Interviewer: The target is an antibiotic biosynthesis monooxygenase: MYAFTQDVPIDAAFYQRIIDGLGDDVPDGLISHLAFELPDGGLRYVDVWESEAHWDRFSEERLHPVVHPLLAELLGAAPPEPPRTELSAVDHWGATGRTRPVRAAGS

The starting nanobody is: EVQLVESGGGLVQPGRSLTLSCAASGFISRFQFLGWYRQAPGKQRELVAAIMGSYTFYADSVKGRFTISRDNAKNSIYLQMNSLRPEDTALYYCAAVTFSKEKLYWGQGTQVTVSS

Predicted starting complex, target first:
Amino acid sequence: MYAFTQDVPIDAAFYQRIIDGLGDDVPDGLISHLAFELPDGGLRYVDVWESEAHWDRFSEERLHPVVHPLLAELLGAAPPEPPRTELSAVDHWGATGRTRPVRAAGS
Amino acid sequence: EVQLVESGGGLVQPGRSLTLSCAASGFISRFQFLGWYRQAPGKQRELVAAIMGSYTFYADSVKGRFTISRDNAKNSIYLQMNSLRPEDTALYYCAAVTFSKEKLYWGQGTQVTVSS
């Protein structure tokens, strides 16, 4: 299990552009992805993956090809993403019976 | 619209320091990306330093020598440049971004020349 938080400087509107570029397919190995608005601006992601290798494949193969062009167009550069803070998972509980379309798998 | 005006450039000897300032015509607290770019003659413009929320970025070529900062009360962004080298010679631009409007604001630049 690979879990982390990541604070990013974008808002929900720009986040939606990234999600639109990723499409609806749930990434292999994603357990949970949450995105929260921070009080002072920006978003906080909370991710749980089956392994770091699953995250690495998703980030290189799907996420970066969407995010890097968007940032290059806007900023004239693609700076490194903000750092992730790895978490040691103690427990994980999920609800059963409800399935929703993937909105923001692995940002 | 926001206007950005850079100042503090000049001619300095290698090893010296300069502080660049960027005054904004509006509140900088609303920008989630504040950056300094530079463009040397015959080269493409490059991002040198940025404040991205609580995170700061520095290009490898300036890491440890340059420091970006902001003062929201003065609507100003700064670049402290220490241990200057001839290869730091460039036109330096201040930039600010609102991600919600996907709008990048630029200044007109201030020249920094590092020469013996």

Where do they meet?

Designer: The target offers a largely hydrophobic helical patch around Phe14, Leu74 and Leu75, with charged Asp11 and Arg17 and loop prolines 9, 79, 80 and 82. Numbering runs sequentially along each chain. Every structure and binding outcome here is computed, not measured. Each step alters the parent sequence, the best nanobody so far.

Interviewer: Give me a call on lysine in place of Gln32 with methionine in place of Glu102: keep, cut, or indifferent?

Designer: Cut; predicted binding worsens. In CDR1, Lys32 adds contact with target Gly41. In CDR3, Met102 gives up a salt bridge to target Arg17 and reaches Leu74. Neither substitution can be blamed alone.

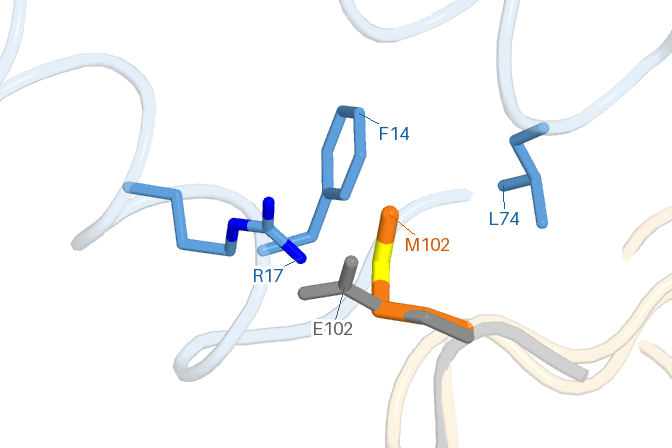
Methionine in place of Glu102 near target Phe14, Arg17 and Leu74, with the old side chain gray, the new orange and target residues blue. These views use one predicted model apiece and draw its polar contacts as dashes; only those that persist from model to model count as bonds in the text.

Interviewer: Alanine in place of Gly53 with leucine in place of Val97: a help, a hindrance, or neither?

Designer: Neither, by prediction, so the parent stays. Ala53 in CDR2 only grazes target Pro9, as glycine does. Leu97 keeps target Leu74 but loses Leu75, while binder Phe99 gains target Leu71.

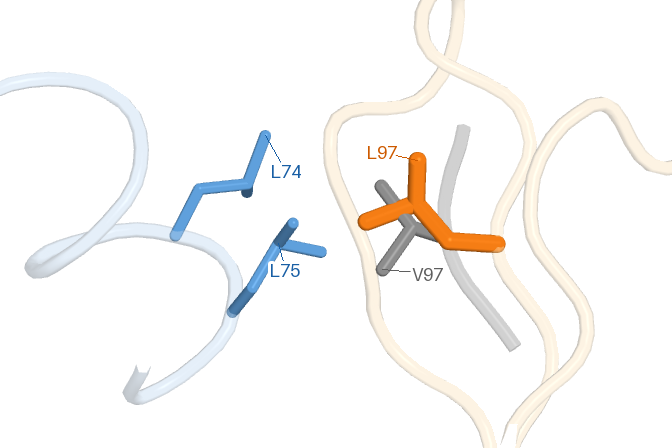
Leucine in place of Val97, beside target Leu74 and Leu75.

Interviewer: Is phenylalanine in place of Met52 likely to harm binding?

Designer: Yes, it is predicted to. This CDR2 methionine spans target Pro9 and Pro79, whereas the ring keeps only Pro9, and binder Gln32 and Leu47 lose contacts too. A flexible chain may fit these prolines better.

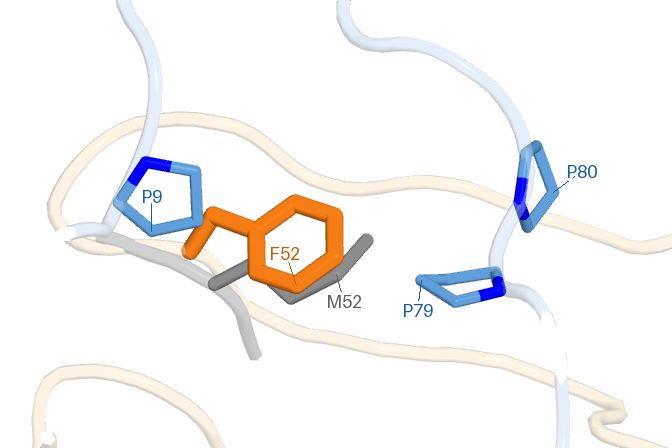
Phenylalanine in place of Met52, with target Pro9, Pro79 and Pro80.

Interviewer: Predict the consequence of alanine in place of Val97 with methionine in place of Glu102.

Designer: Stronger engagement is expected, and this becomes the parent sequence. Met102 trades the salt bridge for broader packing, adding target Glu73 and Leu74 to Phe14 and Arg17. Ala97 loses target Leu75, while binder Leu104 gains target Leu74. Methionine plausibly suits this greasy patch, but it also appears in a losing pair, so its partner matters.

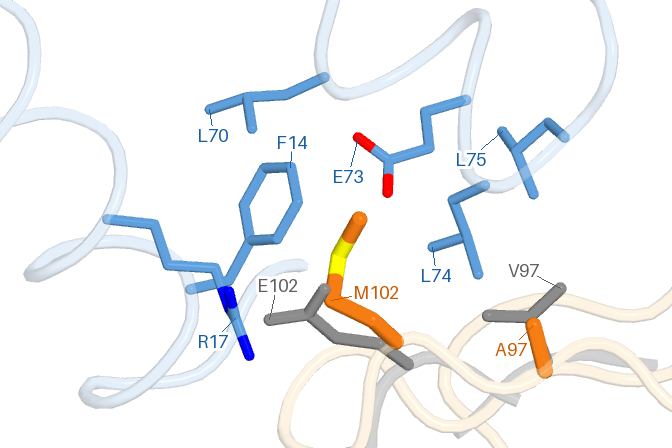
Methionine in place of Glu102 and alanine in place of Val97, near target Phe14, Arg17, Glu73 and Leu74.

Interviewer: Does isoleucine in place of Phe57, with tyrosine in place of Ser100, undermine the new parent?

Designer: Yes, modelled binding weakens. Ile57 touches target Pro79 as well as Pro80, and Tyr100 merely keeps the backbone hydrogen bond to target Asp11. Binder Met102 loses target Glu73, which may contribute.

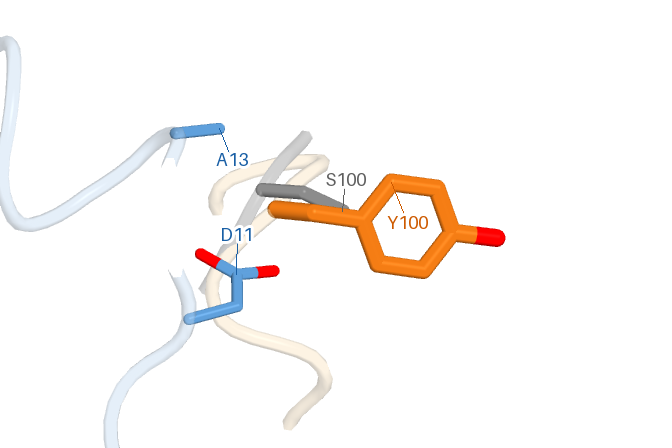
Tyrosine in place of Ser100, beside target Asp11 and Ala13.

Interviewer: What's the verdict on methionine in place of Phe33 with threonine in place of Phe99?

Designer: Unfavorable: weaker predicted binding. Met33 still meets target Leu75. Phe99 covers target Pro9, Ile10, Phe14 and Leu74; threonine retains only Phe14 and hydrogen-bonds to Asp11. That bond seems a poor exchange for buried hydrophobic surface.

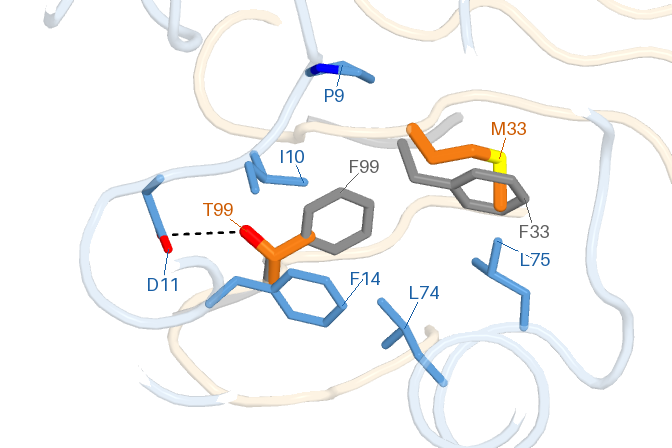
Threonine in place of Phe99 and methionine in place of Phe33, near target Asp11, Phe14 and Leu75.

Interviewer: Keep or cut histidine in place of Tyr55 with isoleucine in place of Ala97?

Designer: Cut; computed binding is far worse. In the parent, Tyr55 hydrogen-bonds to the backbone of target Pro80, and Ala97 rests against target Leu74. The variant has no reliable placement, so contacts cannot explain the drop.

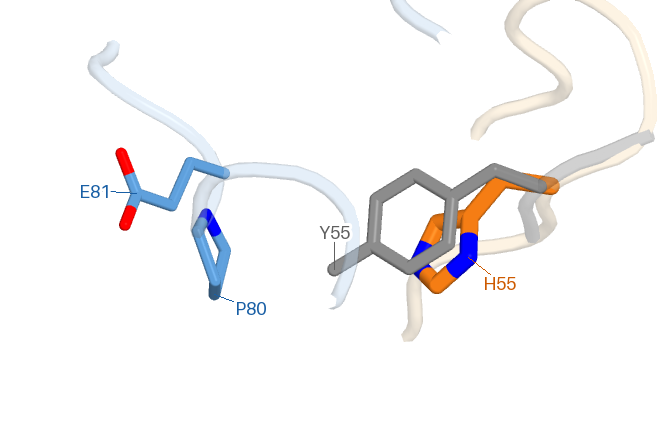
Histidine in place of Tyr55, overlaid on the parent's pose near target Pro80 and Glu81.

Interviewer: Your verdict on leucine in place of Phe33 with phenylalanine in place of Tyr55: help or hindrance?

Designer: A predicted hindrance. Leu33 keeps target Leu75. Phe55, lacking the hydroxyl, exchanges the hydrogen bond for contact with target Pro82 and Pro83. Meanwhile CDR3 loses its packing against target Pro9 and its bond to Asp11, possibly the real cost.

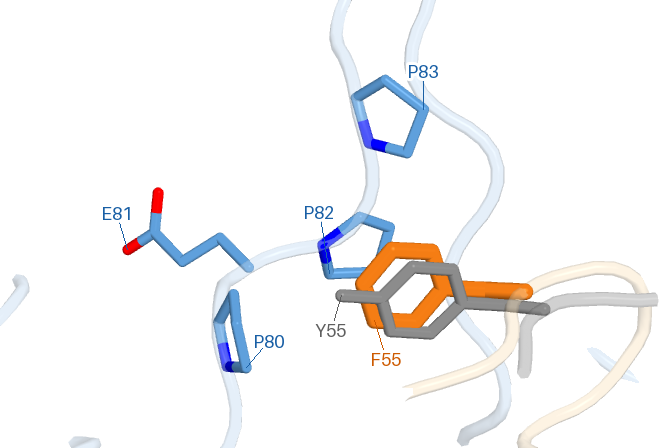
Phenylalanine in place of Tyr55, along target Pro80 to Pro83.

Interviewer: Is lysine in place of Gln32 with serine in place of Tyr55 likely to be harmful?

Designer: Yes, harm is predicted. Lys32 gains packing and a hydrogen bond to the backbone of target Asp40. However, little Ser55 loses the bond to target Pro80 and hardly reaches Pro83, and binder Ser100 releases target Asp11.

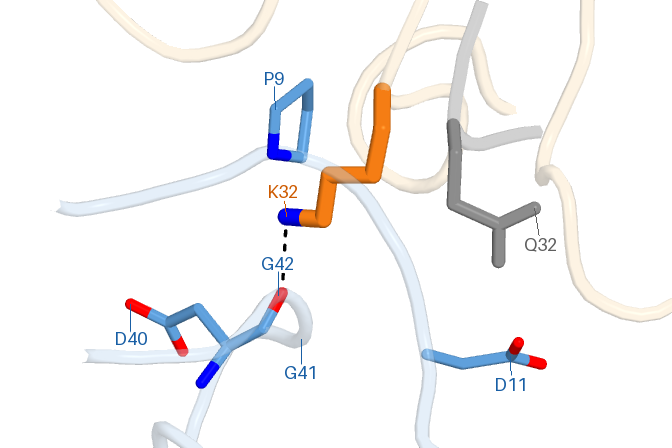
Lysine in place of Gln32, near target Pro9, Asp40 and Gly41.

Interviewer: Predict the effect of leucine in place of Phe99 with aspartate in place of Met102.

Designer: Weaker engagement is expected. Leu99 loses target Pro9. Asp102 restores a salt bridge with target Arg17 but sheds all of methionine's packing, suggesting that charge pairing cannot replace the lost nonpolar coverage.

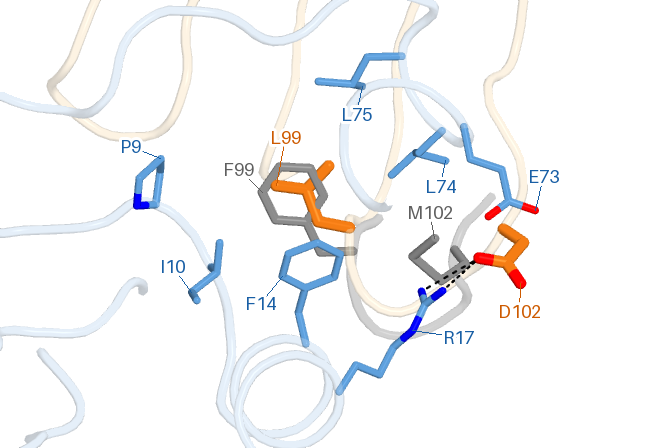
Leucine in place of Phe99 and aspartate in place of Met102, near target Pro9, Phe14, Arg17 and Leu74.

Interviewer: Does phenylalanine in place of Tyr55, alone, undermine the parent sequence?

Designer: No, it keeps pace in the predictions, though it isn't carried forward. Packing against target Pro82 and Pro83 apparently offsets the lost Pro80 bond. That points to Leu33, alone or in combination, as the earlier pair's problem.

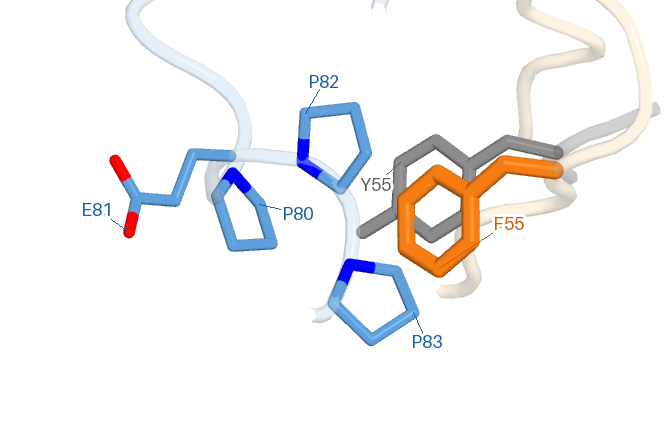
Phenylalanine in place of Tyr55, beside target Pro80, Pro82 and Pro83.

Interviewer: What's the verdict on histidine in place of Lys103 with phenylalanine in place of Leu104?

Designer: Very unfavorable: much weaker predicted binding. In the parent, Lys103 only brushes target Leu74, while Leu104 lies against both Leu74 and Leu75. A ring might crowd them, but without a trustworthy pose that is conjecture.

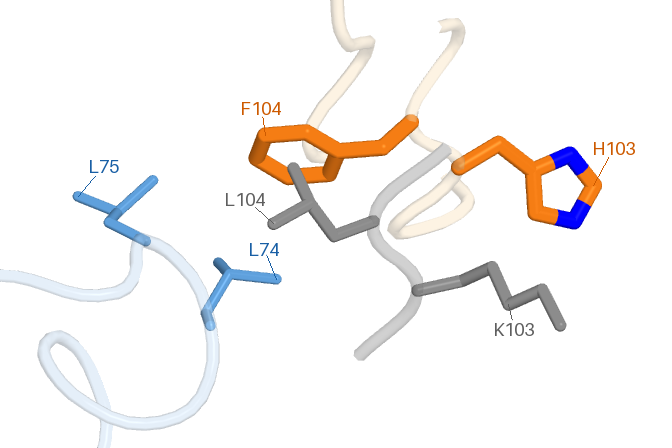
Phenylalanine in place of Leu104 and histidine in place of Lys103, near target Leu74 and Leu75.

Interviewer: Give me a call on histidine in place of Phe99 with methionine in place of Lys103.

Designer: Cut; modelled binding falls sharply, and no dependable complex emerges. Histidine's polar ring may suit target Ile10, Phe14 and Leu74 poorly, although Met103 could also contribute.

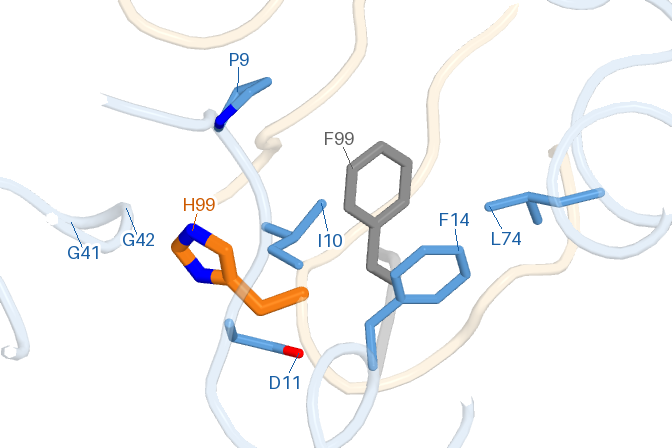
Histidine in place of Phe99, overlaid on the parent's pose near target Ile10, Phe14 and Leu74.

Interviewer: Is isoleucine in place of Gln32 a help, a hindrance, or neither?

Designer: A hindrance, as computed. Glutamine skims target Pro9 and Asp11, whereas isoleucine settles against Pro9 and Ile10. Yet binder Met102 loses target Glu73, and binder Leu104 loses target Leu74. The local gain seems to cost CDR3 its fit.

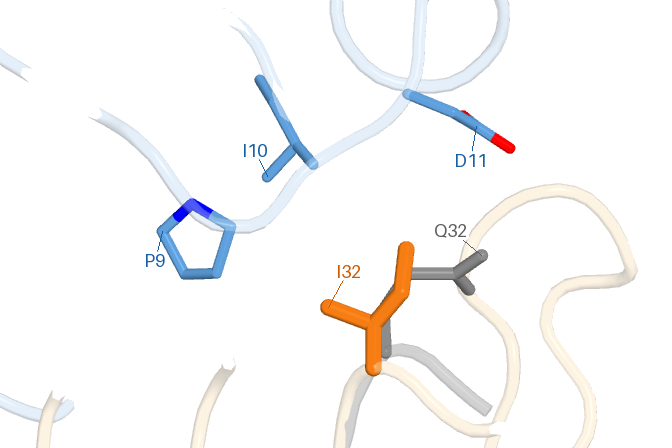
Isoleucine in place of Gln32, beside target Pro9, Ile10 and Asp11.

Interviewer: Is tryptophan in place of Phe33 with isoleucine in place of Phe99 likely to hurt?

Designer: Yes, predicted binding drops. The larger Trp33 finds nothing beyond target Leu75, and Ile99 loses target Pro9 and Ile10. The bond from binder Ser100 to target Asp11 also disappears.

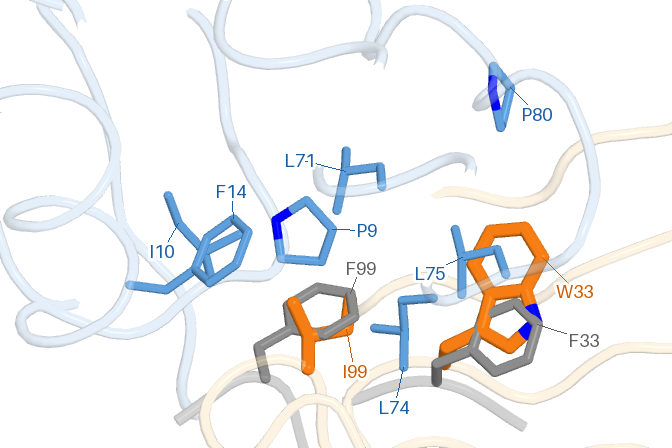
Isoleucine in place of Phe99 and tryptophan in place of Phe33, near target Pro9, Ile10, Phe14 and Leu75.

Interviewer: Predict the consequence of valine in place of Phe57 with arginine in place of Phe99.

Designer: Far weaker engagement is expected, with no credible pose. The rings that meet target Pro80 and the Phe14 patch are both gone. Burying arginine's charge would probably be costly, but the effects cannot be separated.

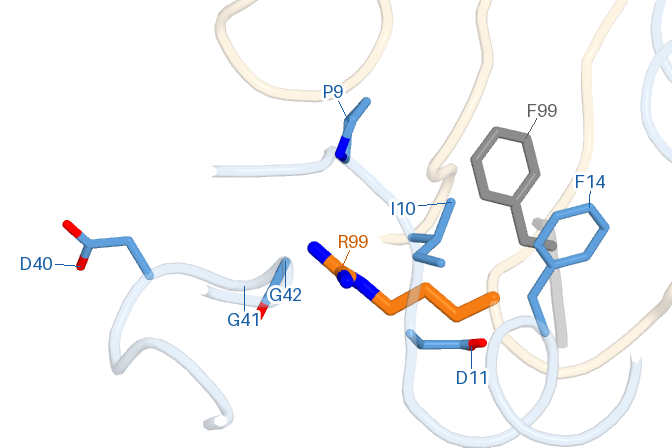
Arginine in place of Phe99, overlaid on the parent's pose near target Ile10, Asp11 and Phe14.

Interviewer: Does glycine in place of Ser100 undermine what the parent does well?

Designer: No, it builds on it, improving predicted binding, and joins the parent sequence. The backbone now hydrogen-bonds to target Arg17 as well as Asp11. Binder Gln32, Phe99 and Met102 gain target Asp11, Leu71 and Leu70, respectively. Glycine's conformational freedom may let the loop sit closer.

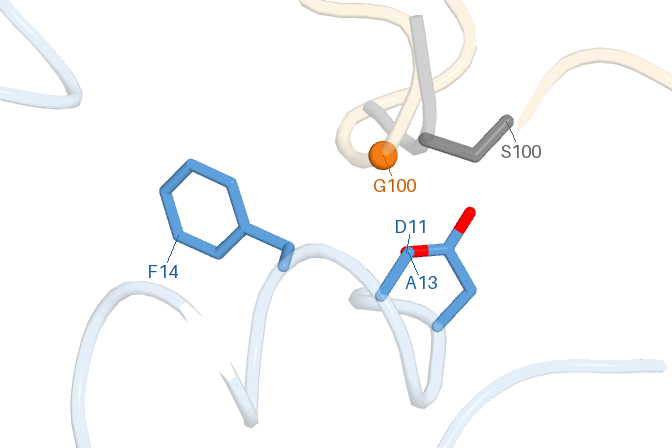
Glycine in place of Ser100, near target Asp11, Ala13 and Phe14.

Interviewer: What's the verdict on asparagine in place of Gln32 with methionine in place of Tyr55?

Designer: Favorable: stronger predicted binding, so both stay. The shorter amide turns simple contact with target Asp11 into a hydrogen bond. Tyr55 in this parent lies against target Pro82 and Pro83, and methionine keeps only Pro82. The new bond is a plausible cause, though neither substitution is isolated.

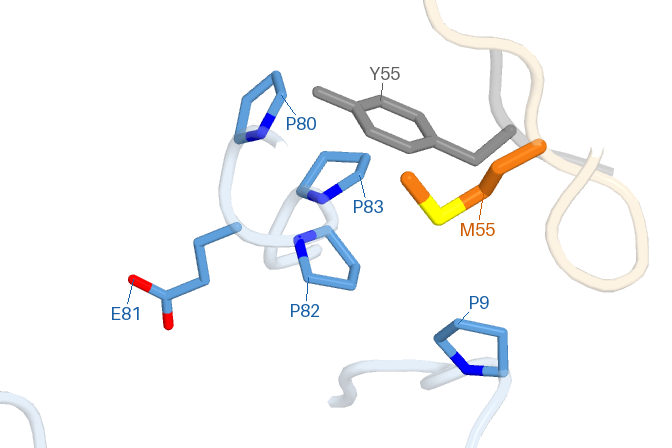
Methionine in place of Tyr55, near target Pro80, Pro82 and Pro83.

Interviewer: Which design comes out best?

Designer: The one carrying Asn32, Met55, Ala97, Gly100 and Met102: EVQLVESGGGLVQPGRSLTLSCAASGFISRFNFLGWYRQAPGKQRELVAAIMGSMTFYADSVKGRFTISRDNAKNSIYLQMNSLRPEDTALYYCAAATFGKMKLYWGQGTQVTVSS

It is predicted to bind far better than the start, with a confidently modelled interface.

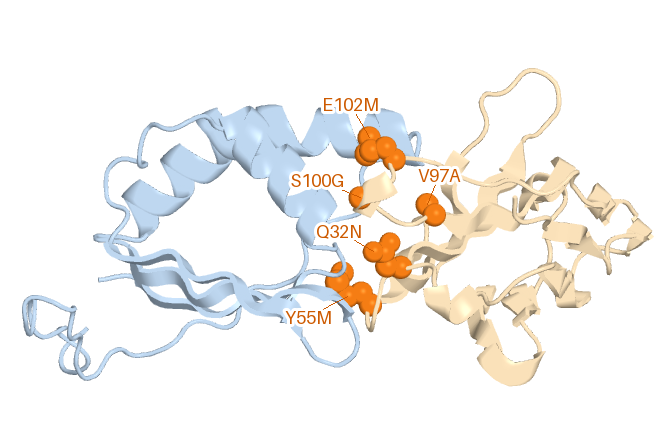
The final complex, with the target pale blue, the binder pale orange and side chains that differ from the start as orange spheres.

Interviewer: What does this target want from a binder?

Designer: The predictions favor hydrophobic coverage of its helices. Binder Phe99 and Met102 cover the region around target Phe14 and Leu74. Binder Phe33, Leu104 and framework Tyr37 gather around target Leu75, with Tyr37 bonding to its backbone. Along the target's proline-rich loop, they favor nonpolar side chains: binder Leu47, flexible Met52 and Phe57, with tyrosine, phenylalanine or methionine tolerated at 55.

The favored polar contacts are compact: Asn32 bonding to target Asp11, and the Gly100 backbone bonding to target Asp11 and Arg17. The predictions disfavor phenylalanine at binder position 52 and isoleucine at 32. Every variant with Lys32, or without Phe33 or Phe99, also fares worse, though that evidence comes from paired substitutions. A new contact is best judged alongside what the rest of the interface gives up for it.